The target is a PIN domain-containing protein from Algoriphagus.

Target sequence: MKPVLIDTSVWIEFLKGNPDYFPPMIALMEDGEIFSLELIFAELLQGVKTTRELNLITDFYRQLRILDQPGLIFESGNFSRKTGLINRGIGLIDAVIIYTAEKFDLQIWTLDKKVISFLGDRRVYQP

Starting nanobody, numbered sequentially along the chain: QVQLVESGGALVQPGGSLRLSCAASGRTDDLTFFRWYRQAPGKEREWVAYIYEAIGITLYEDSVKGRFTISRDDARNTVYLQMNSLKPEDTAVYYCAAGVMLPGGFKSYWGQGTQVTVSS

Here is the predicted structure of the unmutated complex.
């Protein structure tokens, strides 16, 4: 099974305790197949309401595998230009997520219908 | 180096109550995502309840919602499952699990299980 990049929408459902996301996320963490990006955790932090949430998100950020590397965001911008992602309503953060999954041969777990439509079945993780 | 030990399983009549305990020992400071599972004879293990107090989450599988309550006593490193209005279909071995976040992954520890039997 290919490793999975978890986007912000799924992290939010997990943190809410949604039963469709919480048990599958725990199972995925046990398998060690989760990757992330600083931008995803930065986006999560914008929505934090409590110190408990801050501490939890910080712990995940420190412990999970982060794929950030110099130039990744710049390359993602060019990828978005080449593939017309803005015309599909896909913003920069999602473009970084998509590009990272292509570059590192990952699946993406997301609720964003525009991203799902762009990726097709081969890169959309289904728990 | 973490050990989880369940207790409190028993034979009980329908409509009765039980409280299961899961005592954690060893290096417990980083344990998180405490949860209960159960396994009926001939069936796959299924989740029952999760607790993650750091962000105020408790979750229950639909068939136990309203009847079971998961709680944690940090001072005693113990997690409880209060089971009320027990039904024959609740008969199973109940397992406690918890885990530790590690670089690149998550390590789960499981108890050996405690038998709950609900019958006349």
């Amino acid at each position: 099974m290919k490793p999975v990049l978890i986007d912000t929408s799924v992290w939010i459902e997990f943190l809410k305790g949604n039963p469709d996301y919480f048990p599958p996320m725990i199972a995925l963490m046990e398998d060690g197949e989760i990757f992330s990006l600083e931008l995803i955790f930065a986006e999560l932090l914008q929505g934090v309401k409590t110190t408990r949430e801050l501490n939890l998100i910080t712990d995940f950020y420190r412990q999970l595998r982060i794929l950030d590397q110099p130039g990744l965001i710049f390359e993602s911008g060019n990828f978005s230009r080449k593939t017309g992602l803005i015309n599909r309503g896909i913003g920069l953060i999602d473009a970084v997520i998509i590009y990272t999954a292509e570059k590192f041969d990952l699946q993406i777990w997301t609720l964003d219908k525009k991203v799902i439509s762009f990726l097709g079945d081969r890169r959309v993780y289904q728990p | 180096q973490v050990q989880l030990v369940e207790s409190g399983g028993a034979l009980v009549q329908p409509g009765g109550s039980l409280r299961l305990s899961c005592a954690a020992s060893g290096r417990t400071d980083d344990l998180t995502f405490f949860r209960w599972y159960r396994q009926a004879p001939g069936k796959e293990r299924e989740w029952v309840a999760y607790i993650y107090e750091a962000i105020g989450i408790t979750l229950y599988e639909d068939s136990v919602k309203g009847r079971f309550t998961i709680s944690r006593d940090d001072a005693r490193n113990t997690v409880y499952l209060q089971m009320n209005s027990l039904k024959p279909e609740d008969t199973a071995v109940y397992y406690c699990a918890a885990g530790v976040m590690l670089p690149g992954g998550f390590k789960s520890y499981w108890g050996q299980g405690t038998q709950v039997t609900v019958s006349s």

Nothing here has been measured: every structure and every effect on binding is a computed prediction.

## Step 1: p.Ile57Val

The edit under evaluation is p.Ile57Val, and the resulting nanobody is predicted to bind about as tightly as the start. In the binder's CDR2 loop, isoleucine and valine both rest against target Gly17 and Phe22, so the extra carbon appears dispensable. The start remains the working design, which is replaced only when a variant improves on it.

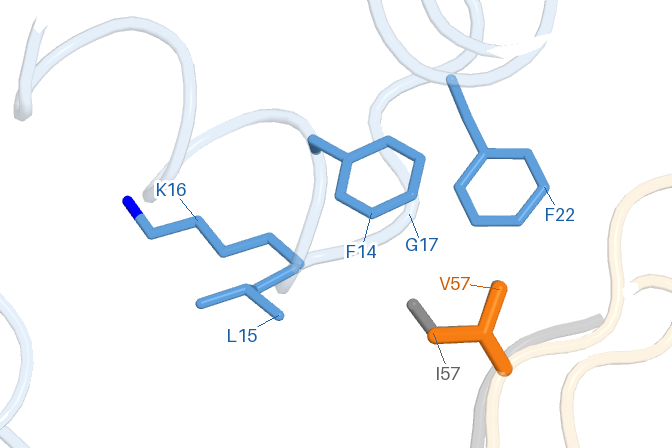
Binder p.Ile57Val beside target Gly17 and Phe22, with the old side chain gray, the new one orange and target residues blue. The close-ups each come from a single predicted structure, whose polar contacts are dashed; the discussion ignores those that don't recur across predictions.

## Step 2: p.Phe33Trp

In the p.Phe33Trp variant, predicted recognition of the target is about equal to that of the working design. In CDR1, Phe33 meets target Phe14, Phe22, Ile26 and Phe60. Tryptophan gives up Phe22 and reaches Met29, apparently an even trade of hydrophobic partners.

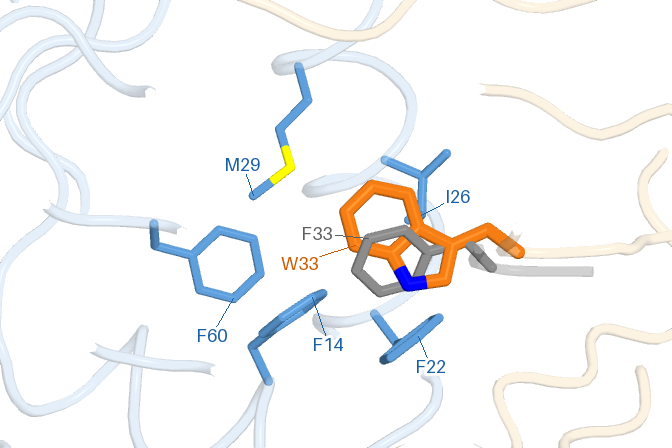
Binder p.Phe33Trp among target Phe14, Phe22, Ile26, Met29 and Phe60.

## Step 3: p.Leu59Phe

Binding is modelled for p.Leu59Phe, which neither helps nor hurts. This CDR2 position keeps target Gly17 but exchanges Phe22 for Pro19. Nearby, binder Tyr50 gains a hydrogen bond to the target's Gly17 backbone and loses contact with Ile26. These and other shifts may cancel out.

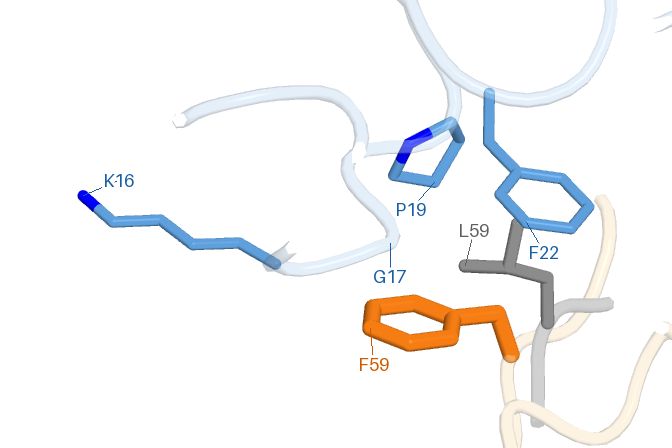
Binder p.Leu59Phe near target Gly17, Pro19 and Phe22.

## Step 4: p.Glu53Ser

Here the edit is p.Glu53Ser, and the result is expected to bind about as tightly as the working design. Glu53 in CDR2 has a backbone hydrogen bond with target Arg52, whereas serine makes no lasting contact. That bond seems to contribute little.

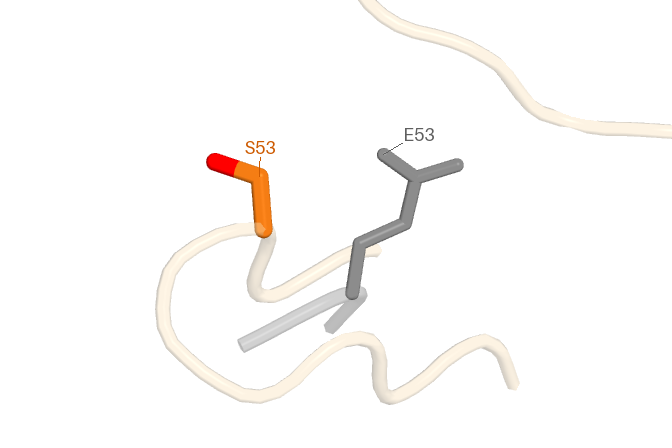
Binder p.Glu53Ser, with no target residue close enough to be drawn.

## Step 5: p.Leu102Ile/p.Gly104Trp

With p.Leu102Ile/p.Gly104Trp, computed recognition is essentially unchanged. In CDR3, position 102 only grazes the target with either side chain. Trp104 goes beyond glycine's glancing contacts, lying against target Glu33 and forming a hydrogen bond between its backbone and that of target Ile34. The added contacts bring no evident benefit, and neither edit is kept.

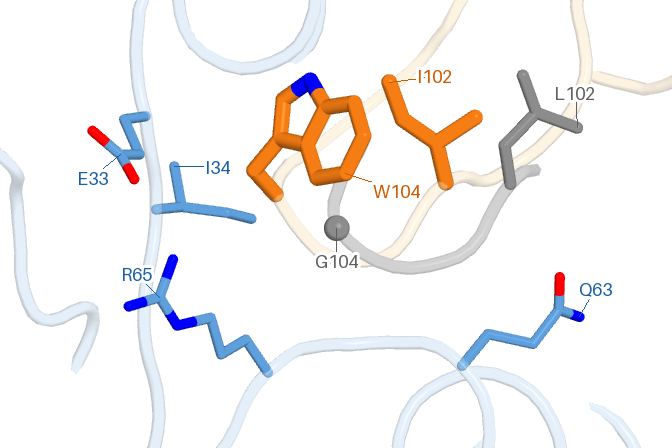
Binder p.Leu102Ile/p.Gly104Trp with target Glu33, Ile34, Gln63 and Arg65.

## Step 6: p.Gly104Leu

Binding is computed for p.Gly104Leu, which makes no appreciable difference. Where glycine skims target Gly32, Gln63 and Arg65, leucine settles against Phe35 and Arg65. As with tryptophan, more contact at this part of CDR3 need not mean a better design.

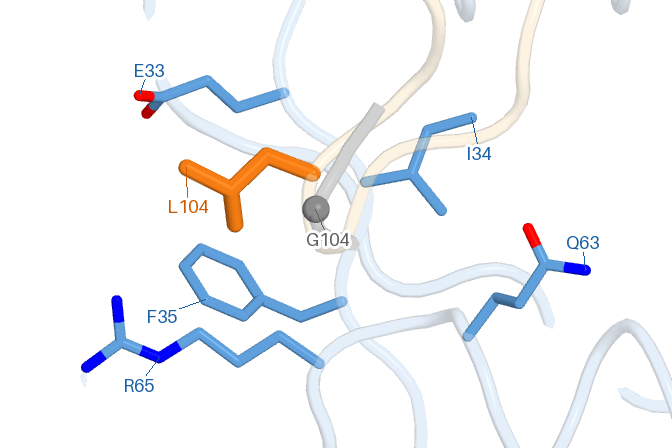
Binder p.Gly104Leu near target Phe35, Gln63 and Arg65.

## Step 7: p.Arg35Asn

The edit in question is p.Arg35Asn, and the resulting nanobody is predicted to bind far more loosely than the working design. Arg35 in CDR1 lies against target Ile26 and forms a salt bridge with Glu30. Asparagine is short and neutral, so it probably replaces neither interaction. The variant cannot be placed reliably on the target, leaving its contacts unknown. Arg35 stays.

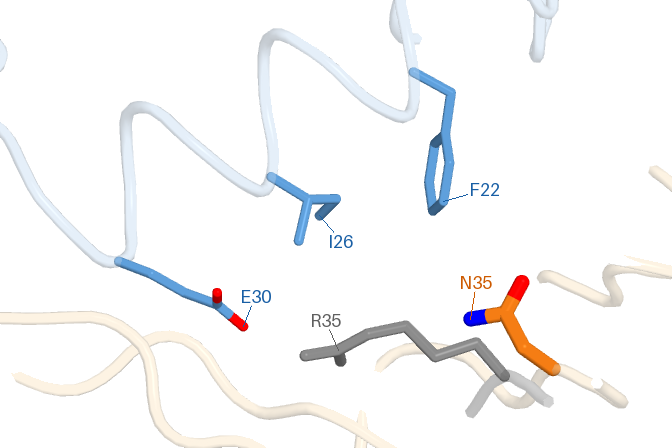
Binder p.Arg35Asn with target Phe22, Ile26 and Glu30.

## Step 8: p.Leu31Lys

In the p.Leu31Lys variant, predicted recognition improves over the working design. Leu31 in CDR1 has no stable partner, but lysine reaches target Leu56 and forms a salt bridge with Asp59. It plausibly suits this spot because its hydrocarbon stem can lie along the leucine while its positive tip meets the acid.

The interface also adjusts elsewhere, with binder Phe33 losing target Phe14 and Phe60. Lys31 enters the working design.

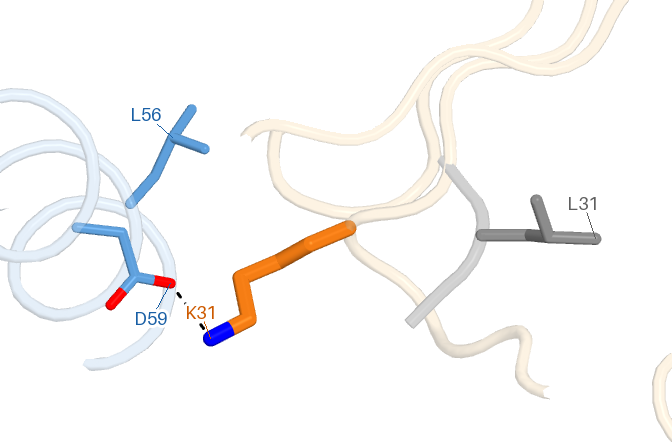
Binder p.Leu31Lys beside target Leu56 and Asp59, with the old binder superimposed on the new pose.

## Step 9: p.Ala54Gly/p.Leu102Phe

Binding is modelled for p.Ala54Gly/p.Leu102Phe, which together neither help nor hurt. Removing the methyl group of binder Ala54 loses its contact with target Leu56, while Phe102, like leucine, only brushes target Gln63. New backbone hydrogen bonds from CDR3 might offset that loss, but the two effects cannot be separated. Both edits are set aside.

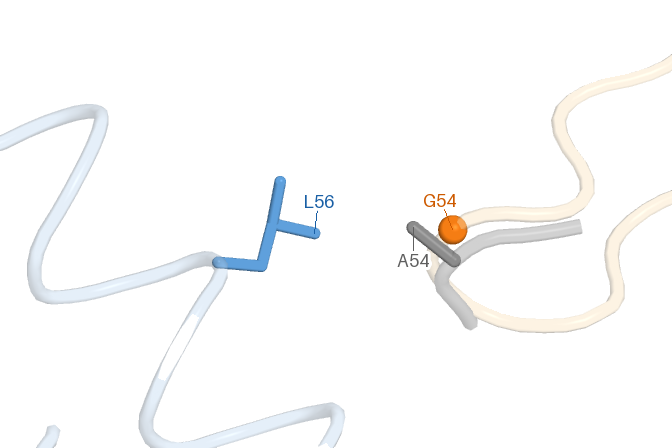
Binder p.Ala54Gly beside target Leu56.

## Step 10: p.Leu59Tyr

Now the edit is p.Leu59Tyr, and it yields a looser predicted binder than the working design. Leucine touches target Gly17 and Phe22, whereas tyrosine touches Pro19 instead. Phenylalanine also lost Phe22 without penalty, so the cost may come from losing Gly17 as well or from accommodating the hydroxyl. That comparison is tentative, since phenylalanine was tried before Lys31 was present. Leu59 stays.

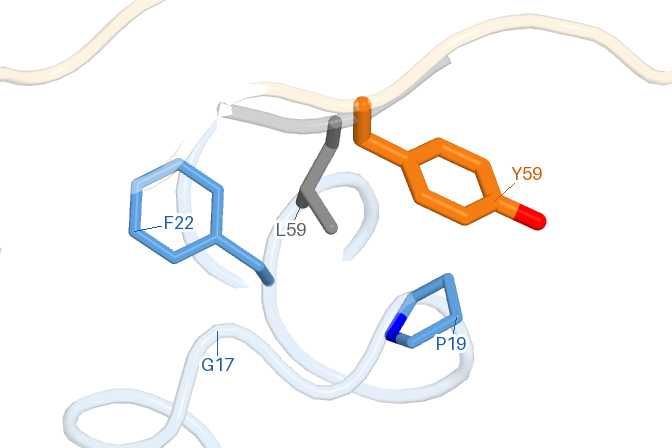
Binder p.Leu59Tyr near target Gly17, Pro19 and Phe22.

## Step 11: p.Phe33Val

With p.Phe33Val, computed recognition is better than in the working design. Valine preserves the ring's remaining contacts, target Phe22 and Ile26. Around it, binder Tyr50 regains target Ile26, binder Tyr52 reaches target Phe14, and binder Ser108 meets target Glu30.

Tryptophan was tolerated earlier, so bulk is not simply forbidden here. In the present setting, a smaller side chain may let its neighbours sit closer. Val33 is carried forward.

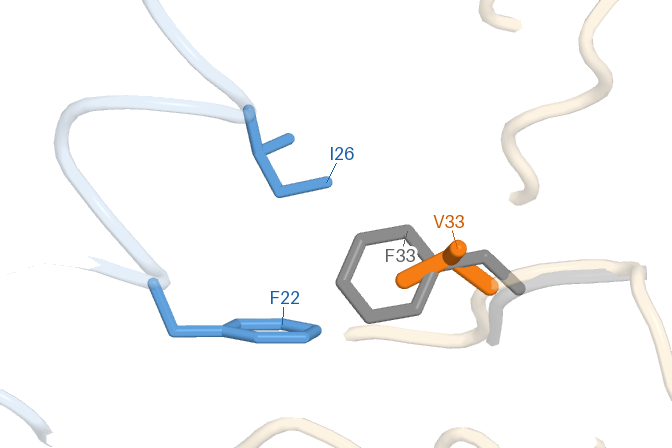
Binder p.Phe33Val beside target Phe22 and Ile26.

## Step 12: p.Arg35Tyr/p.Ile57Leu

Binding is computed for p.Arg35Tyr/p.Ile57Leu, and the pair helps. Binder Tyr35 replaces the salt bridge to target Glu30 with a hydrogen bond and lies against both Glu30 and Ile26. Binder position 57, by now touching target Lys16 and Gly17, shifts to Gly17 and Phe22 as leucine.

Neither edit can take the credit alone, and both are kept. Position 35 evidently does not require a positive charge. Set beside the asparagine result, this suggests that it needs enough length to bring a polar group to target Glu30.

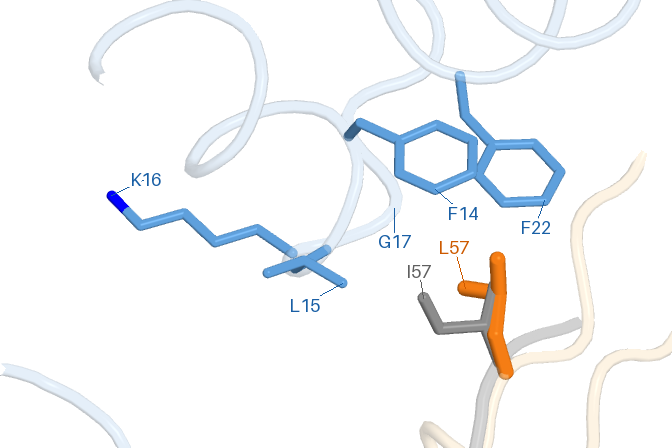
Binder p.Ile57Leu near target Lys16, Gly17 and Phe22.

## Step 13: p.Tyr52Leu

The edit being assessed is p.Tyr52Leu, and the result is expected to bind about as tightly as the working design. Tyr52 in CDR2 spans target Phe14, Phe22 and Leu56, of which leucine retains only Phe22. Gains elsewhere, including a backbone hydrogen bond between binder Ala54 and target Arg52, may compensate. Tyr52 remains.

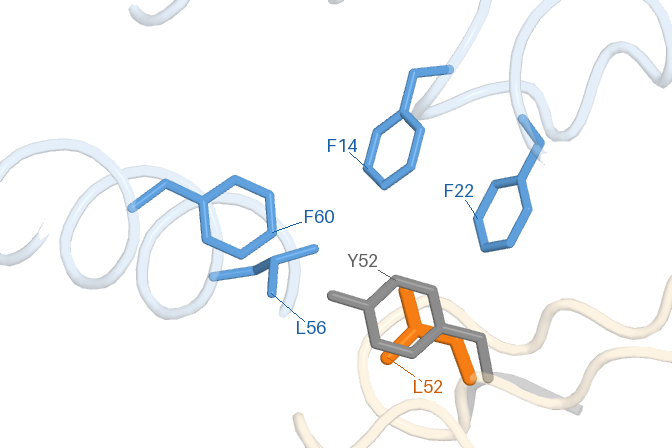
Binder p.Tyr52Leu among target Phe14, Phe22, Leu56 and Phe60.

## Step 14: p.Gly99Leu

In the p.Gly99Leu variant, predicted recognition is improved over the working design. Gly99 in CDR3 makes no persistent contact, while leucine nestles against target Ile26, Met29 and Glu30. It probably fills unused space over a largely hydrophobic stretch of helix. Binder Val33 also regains target Ile26, and binder Gly104 forms a hydrogen bond with target Gln63, backbone to backbone. Leu99 is carried forward.

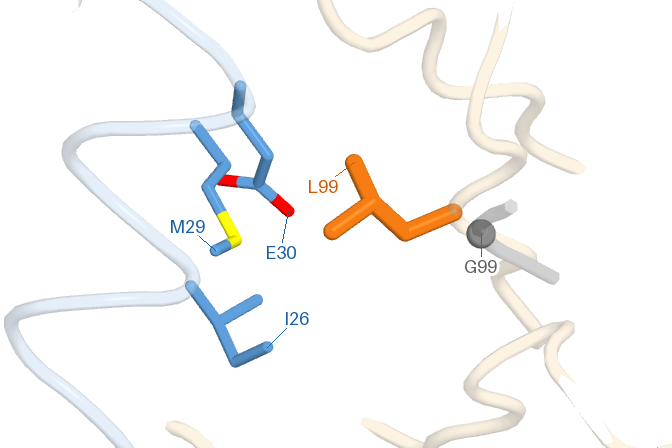
Binder p.Gly99Leu beside target Ile26, Met29 and Glu30.

## Step 15: p.Tyr50Phe/p.Phe106Met

Binding is modelled for p.Tyr50Phe/p.Phe106Met, which leaves it about where it was. Binder Phe50 covers target Phe22, Pro23 and Ile26 just as tyrosine does, suggesting that the ring matters more than the hydroxyl. In CDR3, Met106 holds on to target Met29 and Phe60 but loses Leu64. Neither edit is kept.

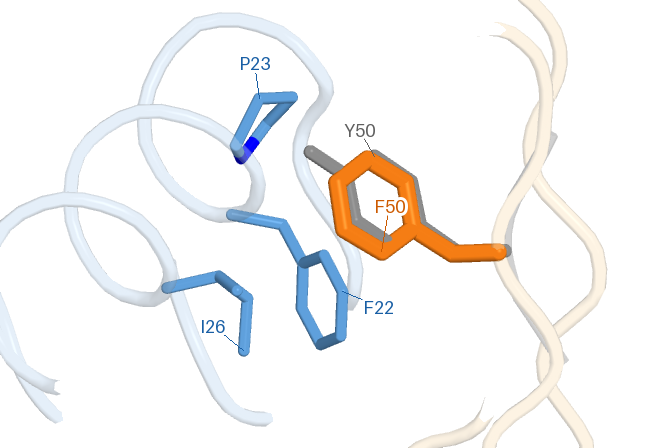
Binder p.Tyr50Phe with target Phe22, Pro23 and Ile26.

## The resulting design

The best design overall is the one from step 14, carrying p.Leu31Lys/p.Phe33Val/p.Arg35Tyr/p.Ile57Leu/p.Gly99Leu. It is predicted to bind far better than the start, and its interface is modelled with confidence.

Final sequence: QVQLVESGGALVQPGGSLRLSCAASGRTDDKTVFYWYRQAPGKEREWVAYIYEAIGLTLYEDSVKGRFTISRDDARNTVYLQMNSLKPEDTAVYYCAALVMLPGGFKSYWGQGTQVTVSS

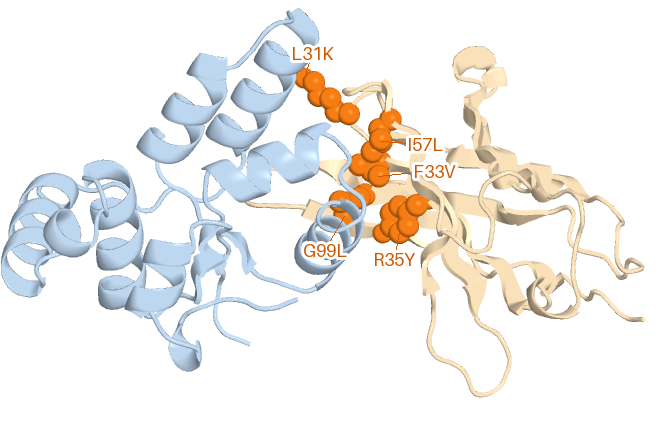
The whole final complex, with the target pale blue, the binder pale orange and the side chains that differ from the start as orange spheres.

## What this target wants from a binder

The predictions favor well-fitted hydrophobic cover over target Phe22, Pro23, Ile26, Met29 and Phe60. The binder supplies it with a compact valine at 33, a leucine at 99, leucines at 57 and 59, and rings at 50, 52 and 106. Those rings each tolerate the hydrophobic substitute tried.

They also favor partners for the target's acidic residues: lysine at binder position 31 for target Asp59, and a long hydrogen-bonding side chain such as tyrosine or arginine at binder position 35 for target Glu30.

The choices to avoid in the binder are asparagine at 35, above all, and tyrosine at 59. Extra bulk at 33, 102 or 104 brings no predicted gain, so a larger side chain seems best spent where it fills space against the central hydrophobic patch, as at 99.